User: The target is a winged helix-turn-helix transcriptional regulator from an Anaerolineae bacterium. Where does this 92-residue minibinder sit on it?

Target: MLGIDDPNRCNEQVKPWHTFLRVHSKVLSALTADMEAEQGIPLTWYYVLFHLNNDYTDKLRLQDLAEAVDLSQSGLTRLLDRMAEAGLVERRPCATDRRGAYAIITSVGKVKLEVATRTYLRGIVEHFMRHLTEEDVEALLNAFNKILIAEADATKGDNRC

Starting binder: MSFLEVFIRFLIRQIRSSNRSDREFRRRFLEDLFWLYYFLLFVGNTELAERLLRFIRRIYRRRRRRRSSSLSDSEWREIYRFLRRLLRRLSR

Predicted complex (target, then binder):
């Protein structure tokens, strides 16, 4: 990579990254379309419900939730307001935490999460997994995990309580 | 079910990783156990799915009583043994 000025060599070096981006975009669009068509919600709403699941997390502060779903705090707040209007979540004030409110999943939200998870997993199988062999899946898991470990080590000093 | 086996083998390897002490690694690992639970439900293996959910809930209750996000060596061994049993049942 370093010191390579050959335009053809540079294109080959970035091709895996650009191919990943295209695959990610196509699969994400398909999953979004499935979720809208079958469940009437955006895929992002599904991710919020998943992270708010009481069996997985005790309470999730809004800043932690925004980080988990890769949104700004203001973007998350607007999204949560719409989800609350649909009865799927509630915002709750925190009596002991000065940093603001929590979000919780409602009983209606838990039912939606359950049925939407079936849509999501079917989409993963149909749009992604069925195109791959067991060997392909294992290679992807190993390769992506190497990157995740390396990037986590690089940000280790950025403590996230 | 070949994907489930690949996923379980991946999780077993993660337990042996040097990143077990990392807080983000632990959070992601526990999240992946919930994804495994959902996949078991999706393929109709409700018996194993319910066993896994009860196991996950037991781990969470112990962590809450300790007021710690960490997992003890004993708990990591329990998870390892549980995943090994799941893998054997799915292979047969």
């Amino acid at each position: 990579m370093l010191g390579i000025d050959d335009p053809n060599r540079c294109n080959e070096q970035v091709k895996p990254w650009h191919t990943f981006l295209r695959v990610h975009s196509k699969v994400l669009s398909a999953l979004t379309a499935d979720m809208e068509a079958e469940q009437g919600i955006p895929l992002t709403w599904y991710y919020v419900l998943f992270h708010l699941n009481n069996d997985y997390t005790d309470k999730l502060r809004l800043q932690d939730l925004a980080e988990a779903v890769d949104l700004s705090q203001s973007g998350l707040t607007r999204l949560l307001d719409r989800m609350a209007e649909a009865g799927l979540v509630e915002r709750r004030p925190c009596a002991t935490d000065r940093r603001g409110a929590y979000a919780i999943i409602t009983s209606v939200g838990k039912v939606k999460l359950e049925v939407a998870t079936r849509t999501y997993l079917r989409g993963i199988v149909e749009h992604f997994m069925r195109h791959l062999t067991e060997e392909d899946v294992e290679a992807l898991l190993n390769a992506f995990n190497k990157i995740l470990i390396a990037e986590a080590d690089a940000t280790k000093g950025d403590n996230r309580c | 079910m070949s994907f489930l086996e690949v996923f379980i083998r991946f999780l077993i390897r993660q337990i042996r990783s040097s990143n077990r002490s990392d807080r983000e690694f632990r959070r992601r690992f526990l999240e992946d156990l919930f994804w495994l639970y959902y996949f078991l439900l999706f393929v109709g293996n409700t018996e194993l799915a319910e066993r896994l959910l009860r196991f996950i809930r037991r781990i969470y209750r112990r962590r809450r009583r300790r007021r710690s996000s960490s997992l003890s060596d004993s708990e990591w061994r329990e998870i390892y043994r549980f995943l090994r049993r799941l893998l054997r049942r799915l292979s047969r």

Advisor: The binder's first helix lies along the target's helical surface from M129 to N145. Its second covers target Y46, F50 and the region around L121, and its third reaches Y56 in a target loop. All structures and outcomes here are computed predictions, not experimental findings. Each round mutates the baseline, meaning the best binder so far.

User: What do F42→Y and L53→R do? In helix 2, F42 touches target R118, L121 and R122, while L53 in helix 3 has no lasting contact.

Advisor: The pair ranks better and becomes the baseline. Y42 keeps target L121 and R122, and R53 grazes target Y56. Binder I56, R57 and Y60 gain contacts with that loop. Neither mutation can be credited alone.

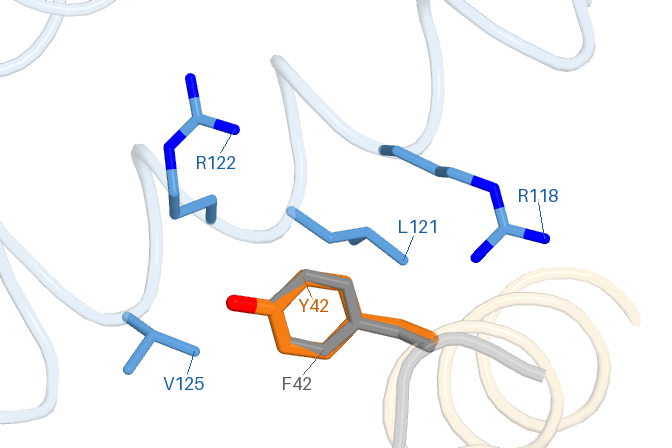
F42→Y beside target R118, L121, R122 and V125, with the old side chain gray, the new orange and target residues blue. Here and below, any dashes link polar atoms that lie close in one sampled model; some don't hold up in repeat predictions, and the text doesn't count them.

User: And Y42→H, where tyrosine rests against target L121 and R122?

Advisor: Predicted binding is reduced, so Y42 stays. Histidine retains target L121 but loses R122. Its smaller, more polar ring probably suits this patch less well.

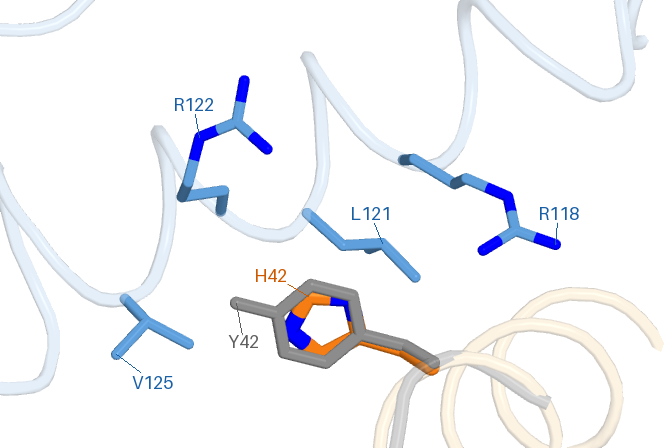
Y42→H near target R118, L121, R122 and V125.

User: What about R13→E with Y38→V? R13 in helix 1 forms a salt bridge with target E138 and a hydrogen bond to N142. Y38 in helix 2 touches target F50 and T117.

Advisor: This ranks far worse and is dropped. No reliable binding arrangement emerges. Repulsion from target E138 and loss of the aromatic ring are both plausible causes.

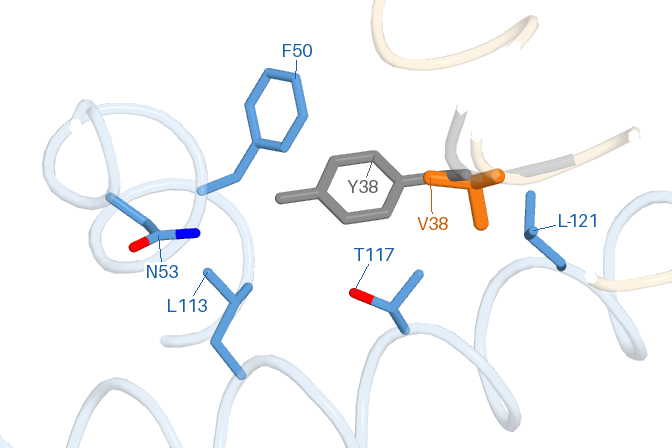
Y38→V among target F50, N53, L113, T117 and L121.

User: Suppose Y42→H, beside target L121 and R122, comes with Y60→R? Y60 in helix 3 contacts target Y56 and T57.

Advisor: The predicted effect is negative, and the baseline stands. H42 keeps both neighbors, while R60 touches target D55 and Y56 and hydrogen-bonds to the D55 backbone. Histidine alone also ranks worse, so it may account for the decline.

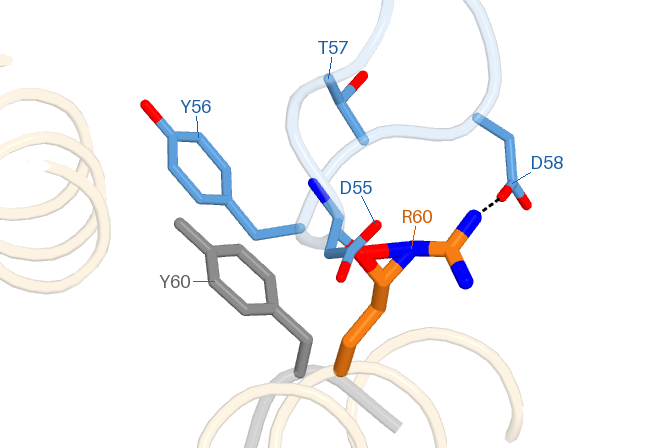
Y60→R beside target D55, Y56, T57 and D58.

User: How does F34→Y fare? This helix 2 ring meets target F50, N54 and Y56.

Advisor: Predicted binding is improved, and Y34 is carried forward. It touches only target Y56, while binder W35 picks up target Y46. A hydroxyl may suit the polar loop nearby, though the contacts don't clearly explain the gain.

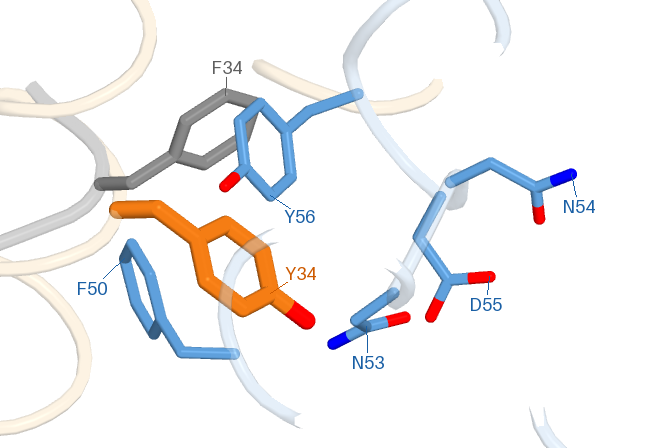
F34→Y with target F50 and loop residues N53 to Y56.

User: What happens with E31→A in helix 2, where glutamate lies against target F50 and Y56?

Advisor: It ranks worse, so E31 remains. Alanine reaches only target F50, and a salt bridge between binder R53 and target D55 disappears. The methyl group is probably too short for this space.

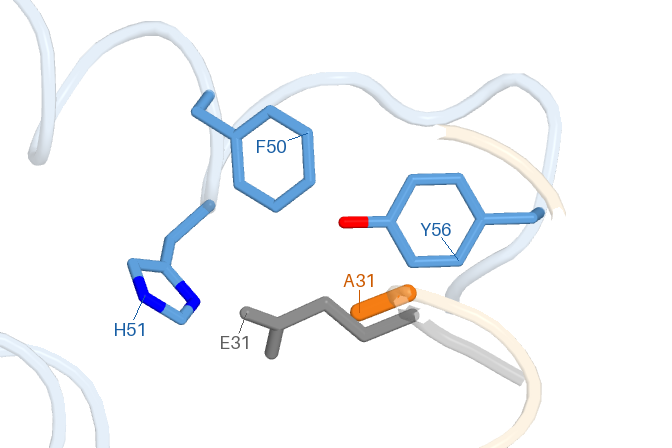
E31→A near target F50, H51 and Y56.

User: And W35→E? In helix 2, W35 nestles among target Y46, F50, Y120 and L121.

Advisor: The predicted effect is strongly negative, and the mutation is discarded. Glutamate makes no persistent contact, likely because a charged group cannot replace a broad ring in hydrophobic surroundings.

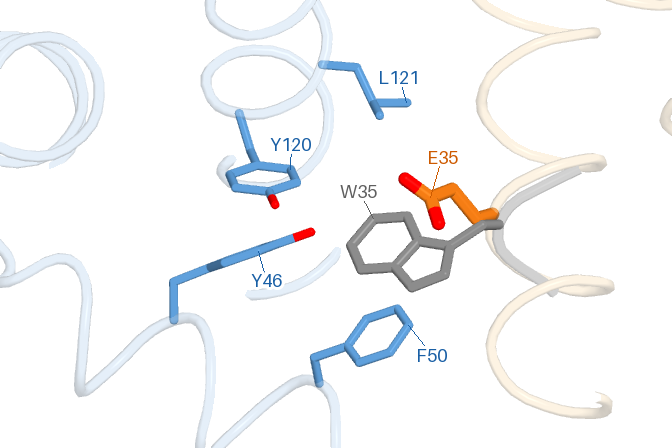
W35→E among target Y46, F50, Y120 and L121.

User: What of F10→L plus Y60→F? F10 in helix 1 touches target L141 and N145, and Y60 lies along target D55, Y56 and T57.

Advisor: Predicted binding is sharply reduced, so neither is kept. The binder cannot be placed with confidence. Leucine may fill its space poorly, or the tyrosine hydroxyl may matter, but this round cannot separate the two.

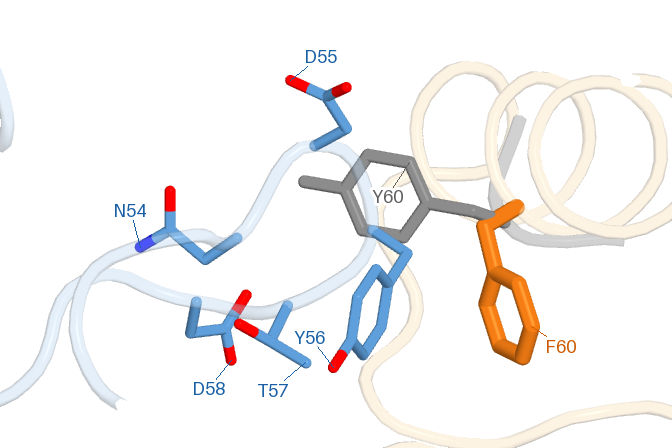
Y60→F beside the target loop from N54 to D58.

User: How about E31→L with Y60→S? E31 contacts target F50 and Y56, and Y60 contacts target D55 through T57.

Advisor: The pair ranks about the same, leaving the baseline in place. L31 meets target F50 and T57, while S60 only brushes target N54 and D55. Position 31 may need reach more than charge, and the ring at 60 may be dispensable, although a gain could be masking a loss.

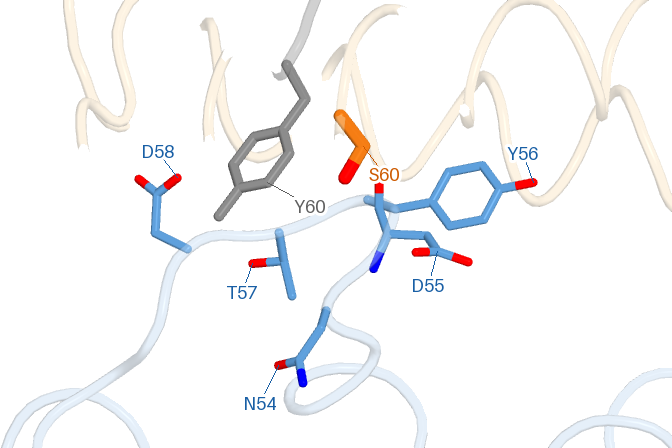
Y60→S beside target N54, D55, Y56, T57 and D58.

User: What does F39→W do in helix 2, where phenylalanine sits against target L121 and V125?

Advisor: Its predicted effect is positive, and W39 joins the baseline. It keeps both contacts and adds target I124. The larger ring probably covers more of this hydrophobic helix face.

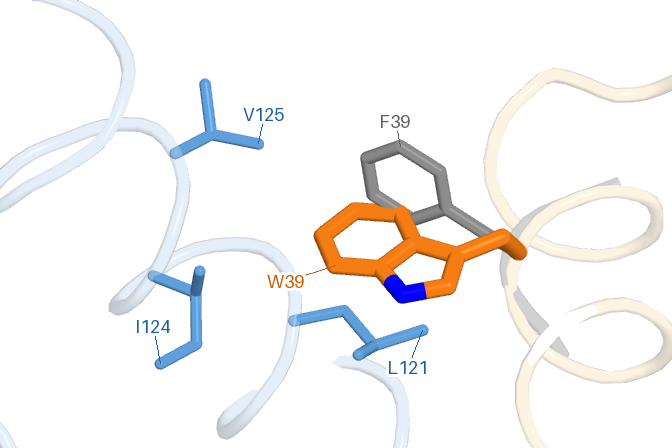
F39→W with target L121, I124 and V125.

User: And W35→S, replacing the ring that touches target Y46, F50, Y120 and L121?

Advisor: That ranks far worse, so W35 stays. Serine scarcely reaches target F50, and binder E31 loses its contact there. Since neutral serine and charged glutamate both fare badly, the missing ring is the likely common cause.

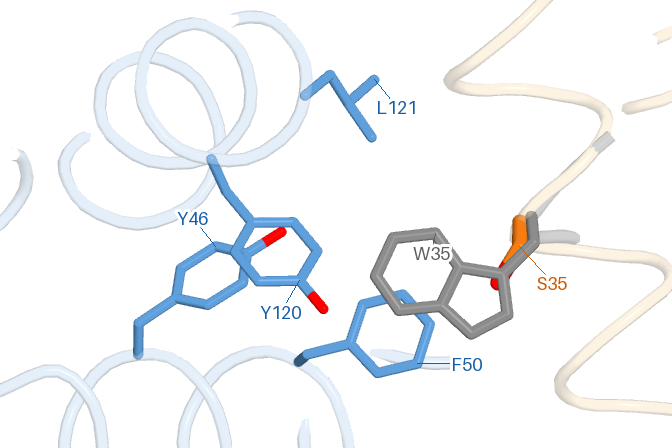
W35→S among target Y46, F50, Y120 and L121.

User: What about S2→R, in a loop where serine skims target E134?

Advisor: Predicted binding is essentially unchanged, and S2 is retained. Arginine forms a salt bridge with target E134, but an ion pair on a flexible end may gain little over interacting with water.

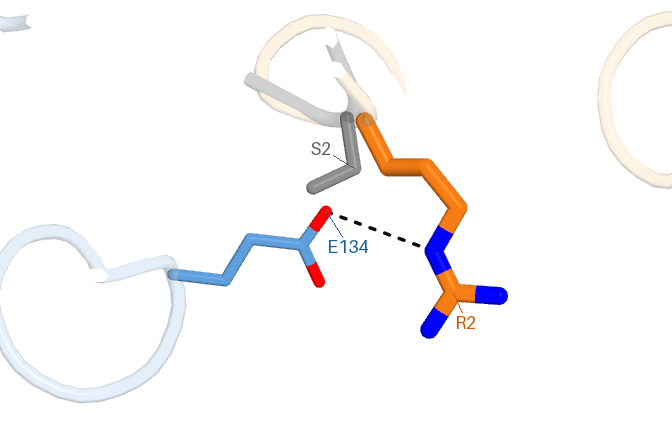
S2→R near target E134.

User: How do E31→Q and Y38→V fare together? Both original residues touch target F50, and Y38 also meets target T117.

Advisor: They rank far worse and are set aside. Q31 keeps target F50, while V38 exchanges its contacts for target L121. Both rounds containing Y38→V fall steeply, which suggests the ring matters, though neither isolates it.

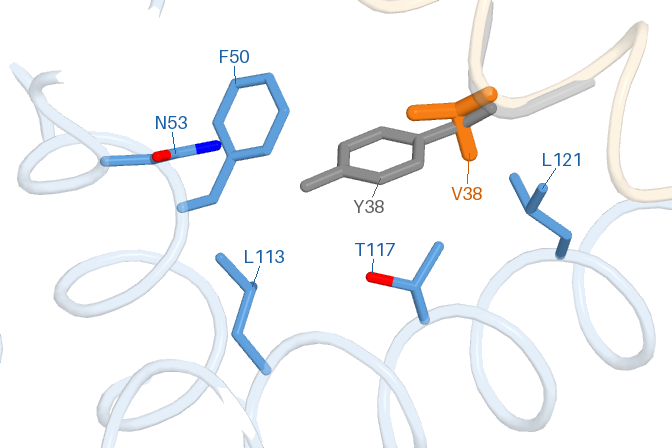
Y38→V with target F50, N53, L113, T117 and L121.

User: And S69→D, at a loop position with no regular target contact?

Advisor: The predicted effect is neutral, so the baseline holds. Aspartate also makes no lasting contact, which probably explains the result despite added contacts elsewhere.

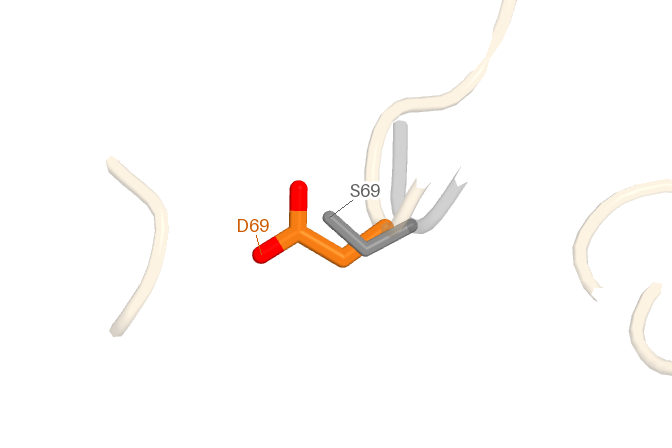
S69→D, with no target residue close enough to draw.

User: What comes of R27→K in helix 2? The arginine has no stable target partner.

Advisor: The ranking hardly moves, and R27 stays. Lysine preserves the charge and likewise finds no partner. Binder Y60 gains a hydrogen bond to target D58, without evident benefit.

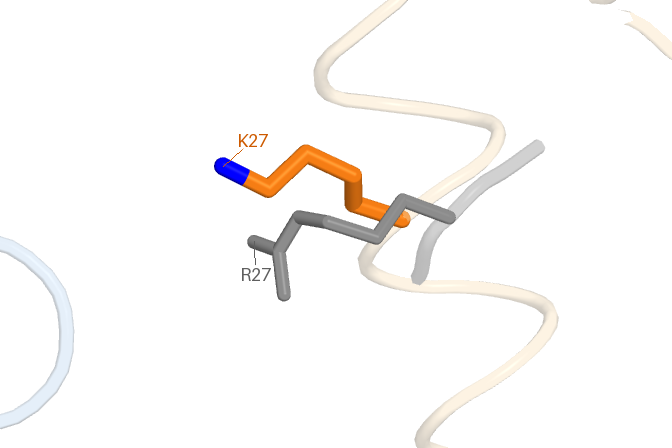
R27→K, with no target residue within drawing range.

User: And F3→W in helix 1, where phenylalanine leans on target M129 and V137?

Advisor: Predicted binding is about unchanged, so F3 remains. Tryptophan touches the same residues, suggesting its extra bulk finds nothing more to cover.

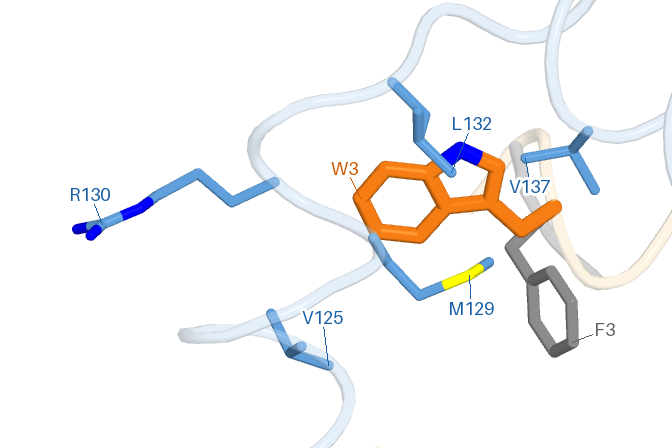
F3→W near target V125, M129, R130, L132 and V137.

User: Which design is best overall?

Advisor: The one carrying F34→Y, F39→W, F42→Y and L53→R. It ranks far better than the start, and its interface is predicted with confidence.

Final binder: MSFLEVFIRFLIRQIRSSNRSDREFRRRFLEDLYWLYYWLLYVGNTELAERLRRFIRRIYRRRRRRRSSSLSDSEWREIYRFLRRLLRRLSR

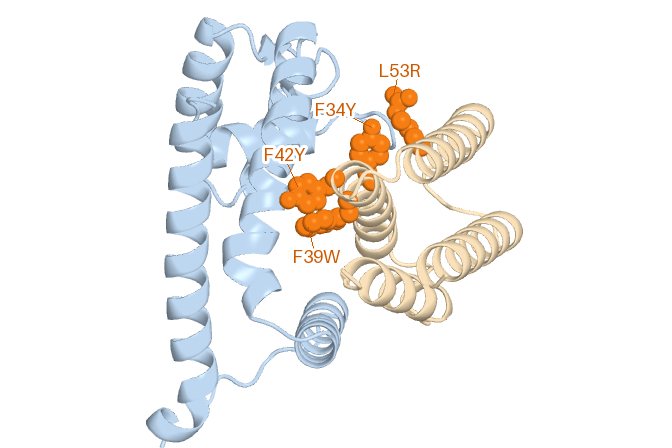
The final complex, with the target pale blue, the binder pale orange and side chains that differ from the start as orange spheres.

User: What does this target want from a binder?

Advisor: The predictions favor an aromatic face on binder helix 2. The clearest requirement is W35, set among target Y46, F50, Y120 and L121. Around it, they favor W39 over target L121, I124 and V125, Y34 beside target Y56, Y42 against target R118, L121 and R122, and probably Y38 on target F50 and T117. Binder position 31 appears to need enough length to fill the space by target F50.

On helix 1, the favored design keeps F3 against target M129 and V137, F10 against target L141, and R13 paired with target E138, though the evidence for F10 and R13 comes only from double mutations. On helix 3, binder I56 and Y60 cover the target's Y56 loop, with less certain side-chain preferences.

The predictions disfavor small or charged replacements for W35, histidine at binder position 42, alanine at 31 and probably valine at 38. Peripheral charge changes offer little, and a larger ring seems to help where it reaches additional hydrophobic surface.